# Designing a minibinder for a Micromonospora flavin reductase

The target is a flavin reductase from Micromonospora.

Target sequence: MRPRRAIPHVAMRPLWRCRNCGAEWPCQPARLSLLAEYEGNRVSLLVYLGALAIEAEGQLRQLNPDHEVDLYGRFTHWARAR

Starting binder sequence: SKDIKQLKSIFNDLKKVIEAAESSGKESISEKSLKKINKKHKKKFYLPKKVIKMFLSPKNEKSSKLKKALELLEKIFNFNLKVLKQ

The two are predicted to dock like this:
């Protein structure tokens, strides 16, 4: 018997790619899951994403110091009000 | 806006807890103090456990954990203030 379990759409550090689909995290399924988890709590979601963006900035800059990254758009644009 | 007022209120609560721990000579923020902040906001807004852990265990450096917690809090606040004003 070989059980199969869906791999969650969570970030792999330090590259910040989705463990399931390989896209840049937050991937679309992760975004939908977070919106559902934080329904009615938009400020709380933004605080969480801000903390992750700060961690990701440090890790991505260490891997690629010359690369300019737009974490403002990547981590938060989809989570703003409406 | 209401979201900005809520963000400022949470920031001030967190800053007070961190500053109180610093003036008491403690090296970390208690999980009980952070849960009290979540209760104060009456589940209308909750502080996720993952964020709480970041304040309790800032990235390792030679400096105090509380100094790192304050620096992290300021970065998170400024980042989210920008998002809410856009």
């Amino acid at each position: 018997m070989r059980p199969r379990r869906a791999i969650p759409h969570v970030a792999m550090r330090p590259l910040w790619r989705c463990r399931n689909c390989g896209a840049e995290w937050p991937c679309q399924p992760a975004r939908l899951s977070l919106l559902a988890e934080y329904e009615g709590n938009r400020v709380s979601l933004l605080v969480y994403l801000g903390a992750l963006a700060i961690e990701a900035e440090g890790q991505l800059r260490q891997l690629n110091p010359d690369h300019e990254v737009d974490l403002y758009g990547r981590f938060t644009h989809w989570a703003r009000a409406r | 806006s209401k979201d900005i007022k809520q963000l400022k209120s949470i920031f001030n609560d967190l800053k007070k807890v961190i500053e109180a721990a610093e003036s008491s000579g403690k090296e970390s923020i208690s999980e009980k103090s952070l849960k009290k902040i979540n209760k104060k906001h009456k589940k209308k807004f909750y502080l996720p456990k993952k964020v709480i852990k970041m304040f309790l265990s800032p990235k390792n450096e030679k400096s105090s954990k509380l100094k790192k917690a304050l620096e992290l809090l300021e970065k998170i606040f400024n980042f989210n203030l920008k998002v809410l004003k856009q």

Every structure and every effect on binding described here is a computed prediction, with no measurement behind it.

## 1. Positions 45, 47 and 76

Changing the binder's phenylalanine 45 to lysine, leucine 47 to histidine and isoleucine 76 to tyrosine scores below the starting design, our first parent sequence. Phe45 and Ile76 originally flank the target's Val47, so added charge and bulk may disturb a hydrophobic patch. The mutant cannot be placed reliably on the target, leaving its contacts unknown.

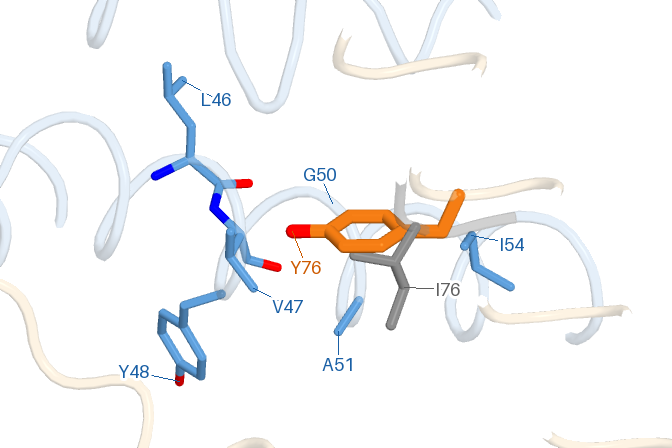
Isoleucine 76 to tyrosine, overlaid on the earlier pose near target Val47, Ala51 and Ile54, with the old side chain gray, the new one orange and target residues blue. These views use one predicted model apiece and draw its polar contacts as dashes; a bond that most other predictions lack is treated as absent in the text.

## 2. Positions 72, 83, 84 and 86

Leucine 72 to phenylalanine, valine 83 to alanine, leucine 84 to methionine and glutamine 86 to phenylalanine together score level with the parent sequence. Phe72 reaches the target's Ala51 and Ile54, and Met84 keeps the contact with its Leu46. Ala83 gives up target Arg80 but forms a backbone hydrogen bond to target Tyr72, while Phe86 finds no lasting partner. Gains and losses may cancel.

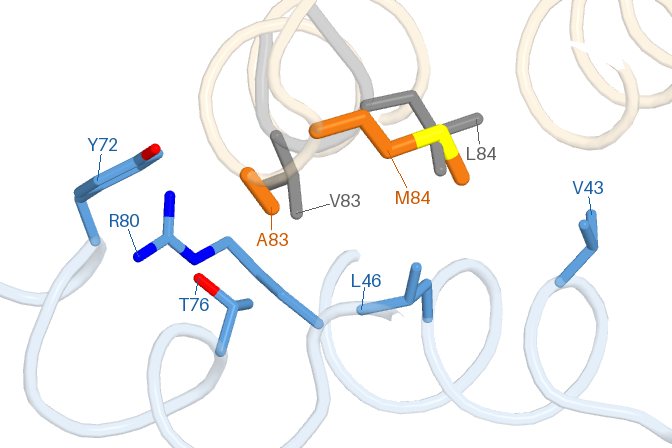
Valine 83 to alanine and leucine 84 to methionine, with target Leu46, Tyr72, Thr76 and Arg80.

## 3. Position 80

Asparagine 80 to valine is predicted to stabilize the complex greatly. In the binder's fourth helix, Asn80 hydrogen bonds to the backbone of target Leu46. Valine forfeits that bond but nestles against both Leu46 and Val47, a greasy surface that probably suits it better than an amide. The binder's Lys50 also gains a salt bridge to target Glu55, though it now lies near the like-charged Arg13. This mutant becomes the parent sequence.

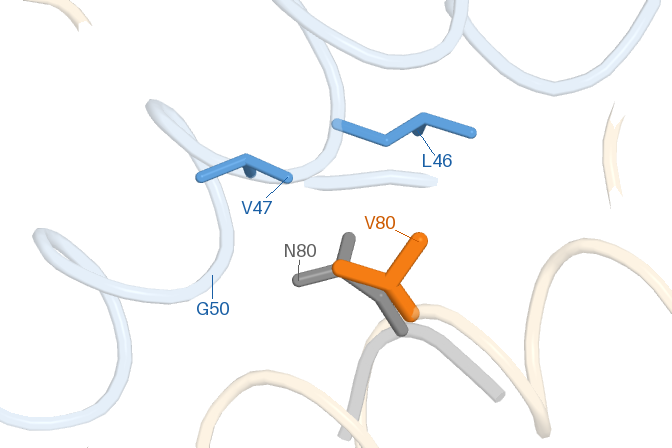
Asparagine 80 to valine, beside target Leu46, Val47 and Gly50.

## 4. Position 7

Leucine 7 to lysine, in the first helix, is computed to be strongly unfavorable. Both side chains touch the target's Val43, but lysine brings a charge to this nonpolar spot. Binder Lys50 also loses its salt bridge, and binder Leu84 leaves target Leu46, suggesting a wider shift in the fit.

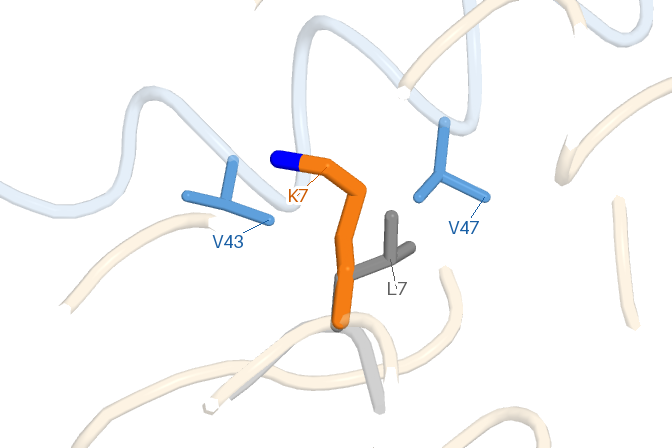
Leucine 7 to lysine, near target Val43 and Val47.

## 5. Positions 45, 50, 72 and 82

The next mutant changes phenylalanine 45 to alanine, lysine 50 to arginine, leucine 72 to serine and lysine 82 to alanine, and scores about the same as the parent sequence. Ala45 only grazes the target, Arg50 keeps target Tyr48 but lacks the Glu55 salt bridge, and Ser72 and Ala82 make no stable contact. Apart from possible relief of repulsion with target Arg13, the contacts do not explain why these losses are tolerated.

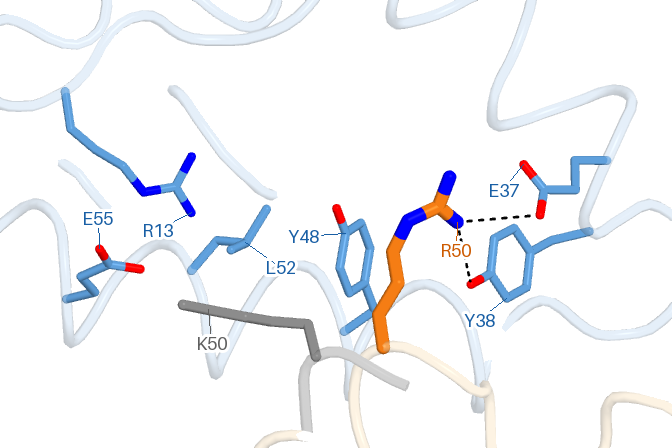
Lysine 50 to arginine, with target Arg13, Tyr48, Leu52 and Glu55.

## 6. Positions 50, 76 and 79

Combining lysine 50 to glutamate, isoleucine 76 to leucine and phenylalanine 79 to valine scores above the parent sequence. Glu50 stays against target Tyr48, shedding both the salt bridge and the like-charge pairing. Leu76 adds target Gly50 to its neighbors Val47, Ala51 and Ile54, while the smaller Val79 retains only target Tyr72. Binder Lys75 gains a salt bridge to target Glu57. The fourth helix may sit more snugly, though no single change can take the credit. All three carry forward.

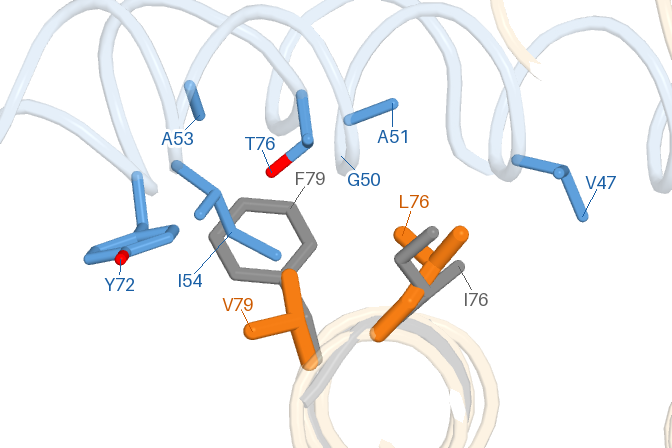
Isoleucine 76 to leucine and phenylalanine 79 to valine, with target Val47, Gly50, Ala51, Ile54 and Tyr72.

## 7. Positions 6, 43, 44 and 72

Glutamine 6 to leucine, lysine 43 to glycine, lysine 44 to aspartate and leucine 72 to phenylalanine are computed to be favorable as a set. Leu6 gives target Val43 a nonpolar partner, and Phe72 covers target Ala51 as well as Ile54. Gly43 and Asp44 merely brush target Asn41, but may reshape their loop, since binder Phe45 and Tyr46 recover contacts lost in the previous step. The set enters the parent sequence.

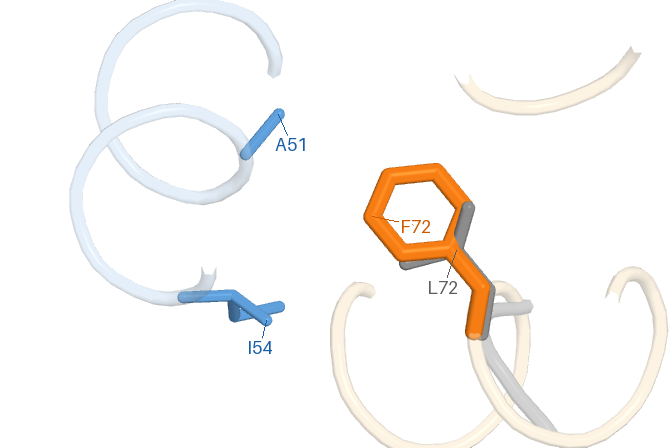
Leucine 72 to phenylalanine, beside target Ala51 and Ile54.

## 8. Position 79

Valine 79 to leucine leaves predicted stability essentially unchanged. The longer side chain keeps target Tyr72 and swaps Ile54 for Gly50, apparently an even trade. The parent sequence keeps valine.

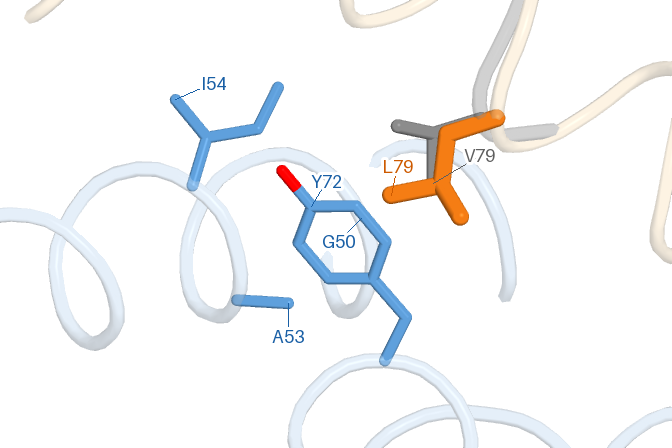
Valine 79 to leucine, among target Gly50, Ala53, Ile54 and Tyr72.

## 9. Positions 46, 68 and 79

With tyrosine 46 to isoleucine, lysine 68 to alanine and valine 79 to leucine, the mutant again scores on a par with the parent sequence. Ile46 loses the ring's contact with target Tyr38 but preserves the backbone hydrogen bond to target Ser44. Position 68 has no consistent target partner either way, and Leu79 repeats its trade.

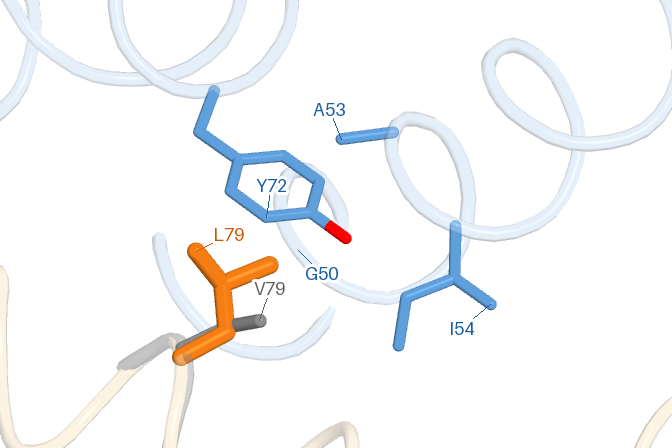
Valine 79 to leucine in this combination, with target Gly50, Ile54 and Tyr72.

## 10. Positions 45, 51, 72 and 80

Phenylalanine 45 to aspartate, valine 51 to isoleucine, phenylalanine 72 to histidine and valine 80 to isoleucine are predicted to destabilize the complex severely. The isoleucines keep the valines' contacts. Asp45, however, abandons target Val43 and Val47, and His72 only skims target Ile54. Since an earlier mutant tolerates small residues at 45 and 72, lost contact alone is an incomplete explanation; the new charge or crowding by the isoleucines may contribute.

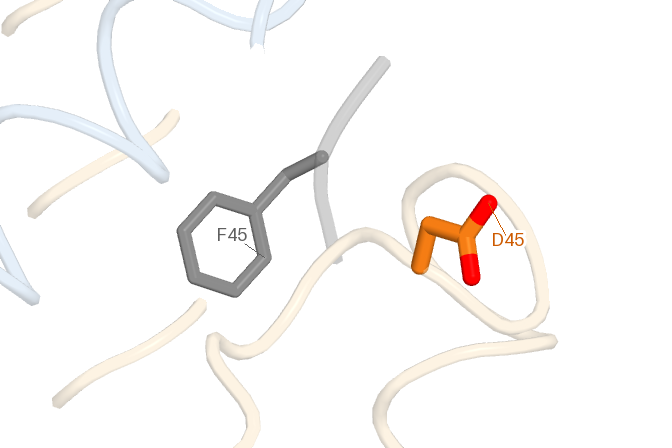
Phenylalanine 45 to aspartate, with the old binder overlaid on the new pose and no target residue near enough to draw.

## 11. Positions 45, 54 and 84

A mutant with phenylalanine 45 to histidine, methionine 54 to phenylalanine and leucine 84 to methionine scores below the parent sequence. His45 leaves target Val43 and Val47 for Tyr38 and a hydrogen bond to Glu37. Binder Tyr46 loses its hold on Tyr38, and binder Asp3 its salt bridge to target Arg42. Phe54 adds target Leu52 and Met84 stays on target Leu46, so the rearranged loop is a plausible cause.

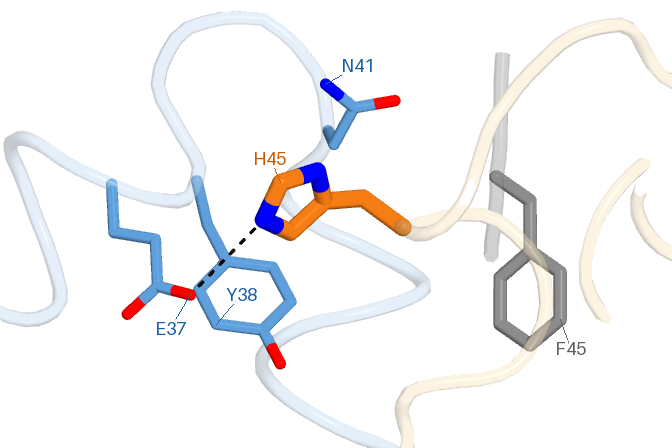
Phenylalanine 45 to histidine, with the old binder overlaid on the new pose near target Glu37, Tyr38 and Asn41.

## 12. Positions 50, 51, 83 and 84

Changing glutamate 50 to arginine, valine 51 to leucine, valine 83 to phenylalanine and leucine 84 to isoleucine is computed to be highly unfavorable. Arg50 lets go of target Tyr48, Leu51 and Ile84 make only glancing contact, and Phe83 moves from target Leu46 toward Tyr72. Binder Leu76 also loses target Val47. The new shapes seem to loosen the hydrophobic center despite remaining mostly nonpolar.

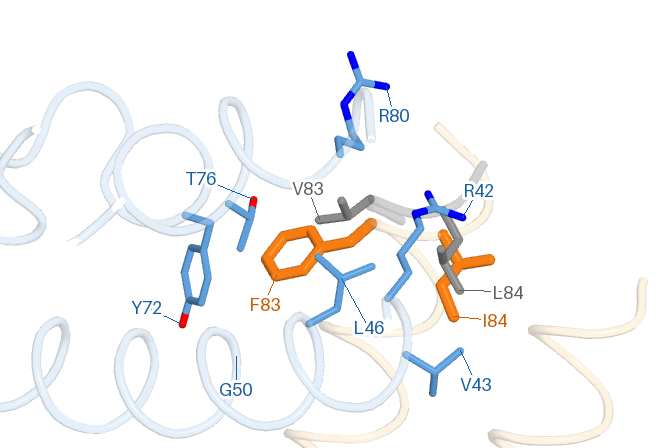
Valine 83 to phenylalanine and leucine 84 to isoleucine, with target Val43, Leu46, Tyr72 and Thr76.

## 13. Position 46

On its own, tyrosine 46 to isoleucine is computed to be neutral. The contact with target Tyr38 disappears while the backbone hydrogen bond to target Ser44 persists, suggesting that this loop position does not need its ring.

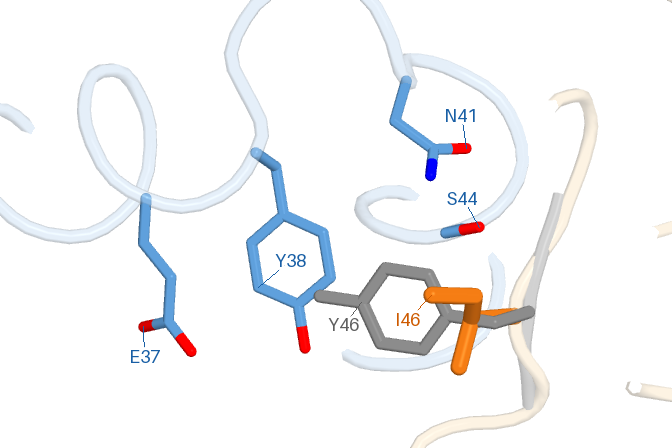
Tyrosine 46 to isoleucine, near target Tyr38, Asn41 and Ser44.

## 14. Positions 45, 46 and 83

Phenylalanine 45 to leucine, tyrosine 46 to histidine and valine 83 to proline score far below the parent sequence. Leu45 reaches only target Val43, and His46 keeps just the backbone bond to target Ser44. Pro83 loses target Leu46 and Thr76 and, lacking a backbone NH, may distort the fourth helix, where binder Leu76 slips off target Val47.

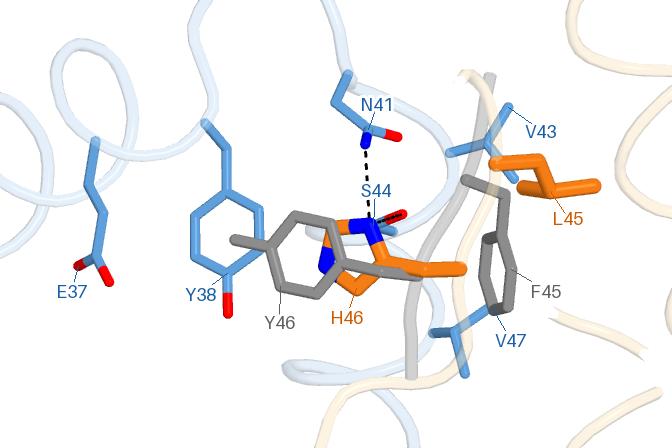
Phenylalanine 45 to leucine and tyrosine 46 to histidine, with target Tyr38, Val43, Ser44 and Val47.

## 15. Position 46

Tyrosine 46 to histidine alone scores roughly even with the parent sequence. Histidine retains target Tyr38 and the backbone bond to Ser44, and adds a hydrogen bond to target Asn41. The previous mutant's drop therefore probably involves Leu45, Pro83 or both.

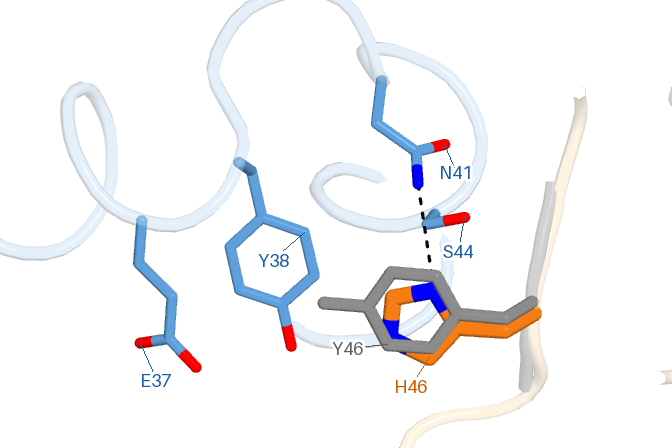
Tyrosine 46 to histidine, near target Tyr38, Asn41 and Ser44.

## 16. Positions 46, 76 and 83

Together, tyrosine 46 to serine, leucine 76 to glutamine and valine 83 to serine are predicted to destabilize the complex sharply. Ser46 keeps the usual backbone bond. Gln76 hydrogen bonds to the backbone of target Val47 but loses Gly50 and Ile54, and Ser83 hardly meets target Leu46, Thr76 or Arg80. The new bond seems poor compensation for the lost nonpolar contact.

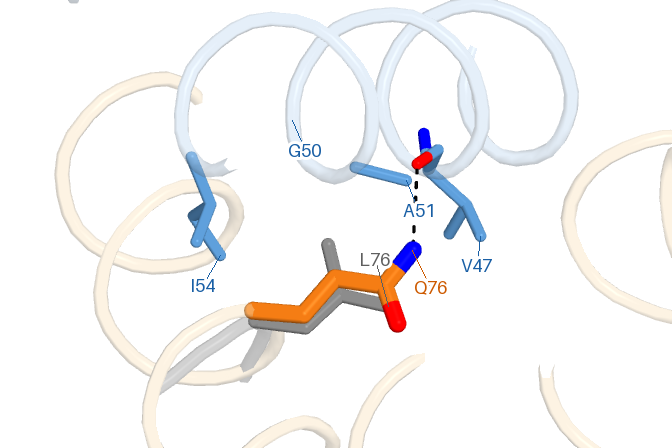
Leucine 76 to glutamine, with target Val47, Gly50, Ala51 and Ile54.

## 17. Position 73

Leucine 73 to histidine makes no appreciable difference to predicted stability. Neither side chain has a sustained contact with the target. Target Val47 loses binder Leu76 and gains binder Phe11, perhaps a balanced exchange, and the parent sequence stands.

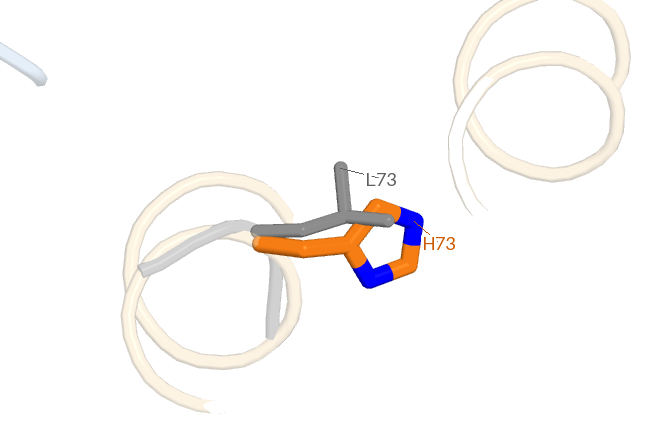
Leucine 73 to histidine, with no target residue close enough to show.

## What this target asks of a binder

The best design is mutant 7, which includes the changes from mutants 3 and 6. It scores far above the starting design, and its interface is predicted with confidence.

Final binder sequence: SKDIKLLKSIFNDLKKVIEAAESSGKESISEKSLKKINKKHKGDFYLPKEVIKMFLSPKNEKSSKLKKALEFLEKLFNVVLKVLKQ

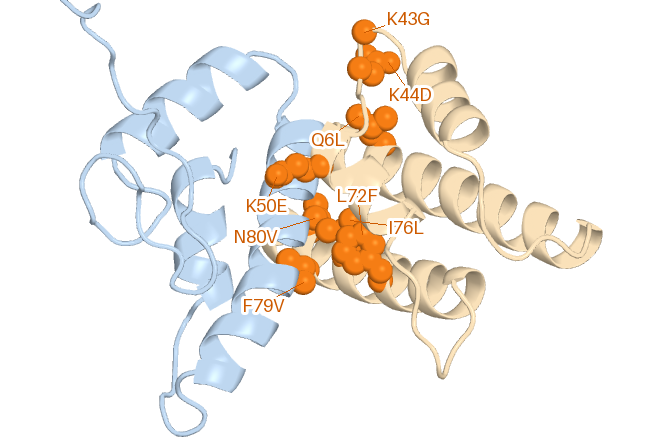
The final complex, with the target pale blue, the binder pale orange and side chains that differ from the start as orange spheres.

The predictions favor a close nonpolar fit along the target helix bearing Val43, Leu46, Val47, Ala51 and Ile54. The clearest preference is for valine over asparagine at binder position 80. Around it, the best design uses aliphatic Leu6, Val51, Leu76, Val83 and Leu84, with aromatic Phe45 and Phe72, although these choices are tested only in combinations. At the edges, binder Asp3 and Lys75 form salt bridges to target Arg42 and Glu57.

Other binder positions are more forgiving. Position 46 accepts tyrosine, isoleucine or histidine, each keeping the backbone bond to target Ser44, while 79 takes valine or leucine and 73 tolerates histidine.

The predictions argue most directly against lysine in place of the binder's Leu7. With less certainty, because the changes come in groups, they also disfavor charged or polar residues at 45, tyrosine or glutamine at 76, and phenylalanine, proline or serine at 83. On this hydrophobic face, they favor a well-fitting nonpolar side chain over an extra hydrogen bond.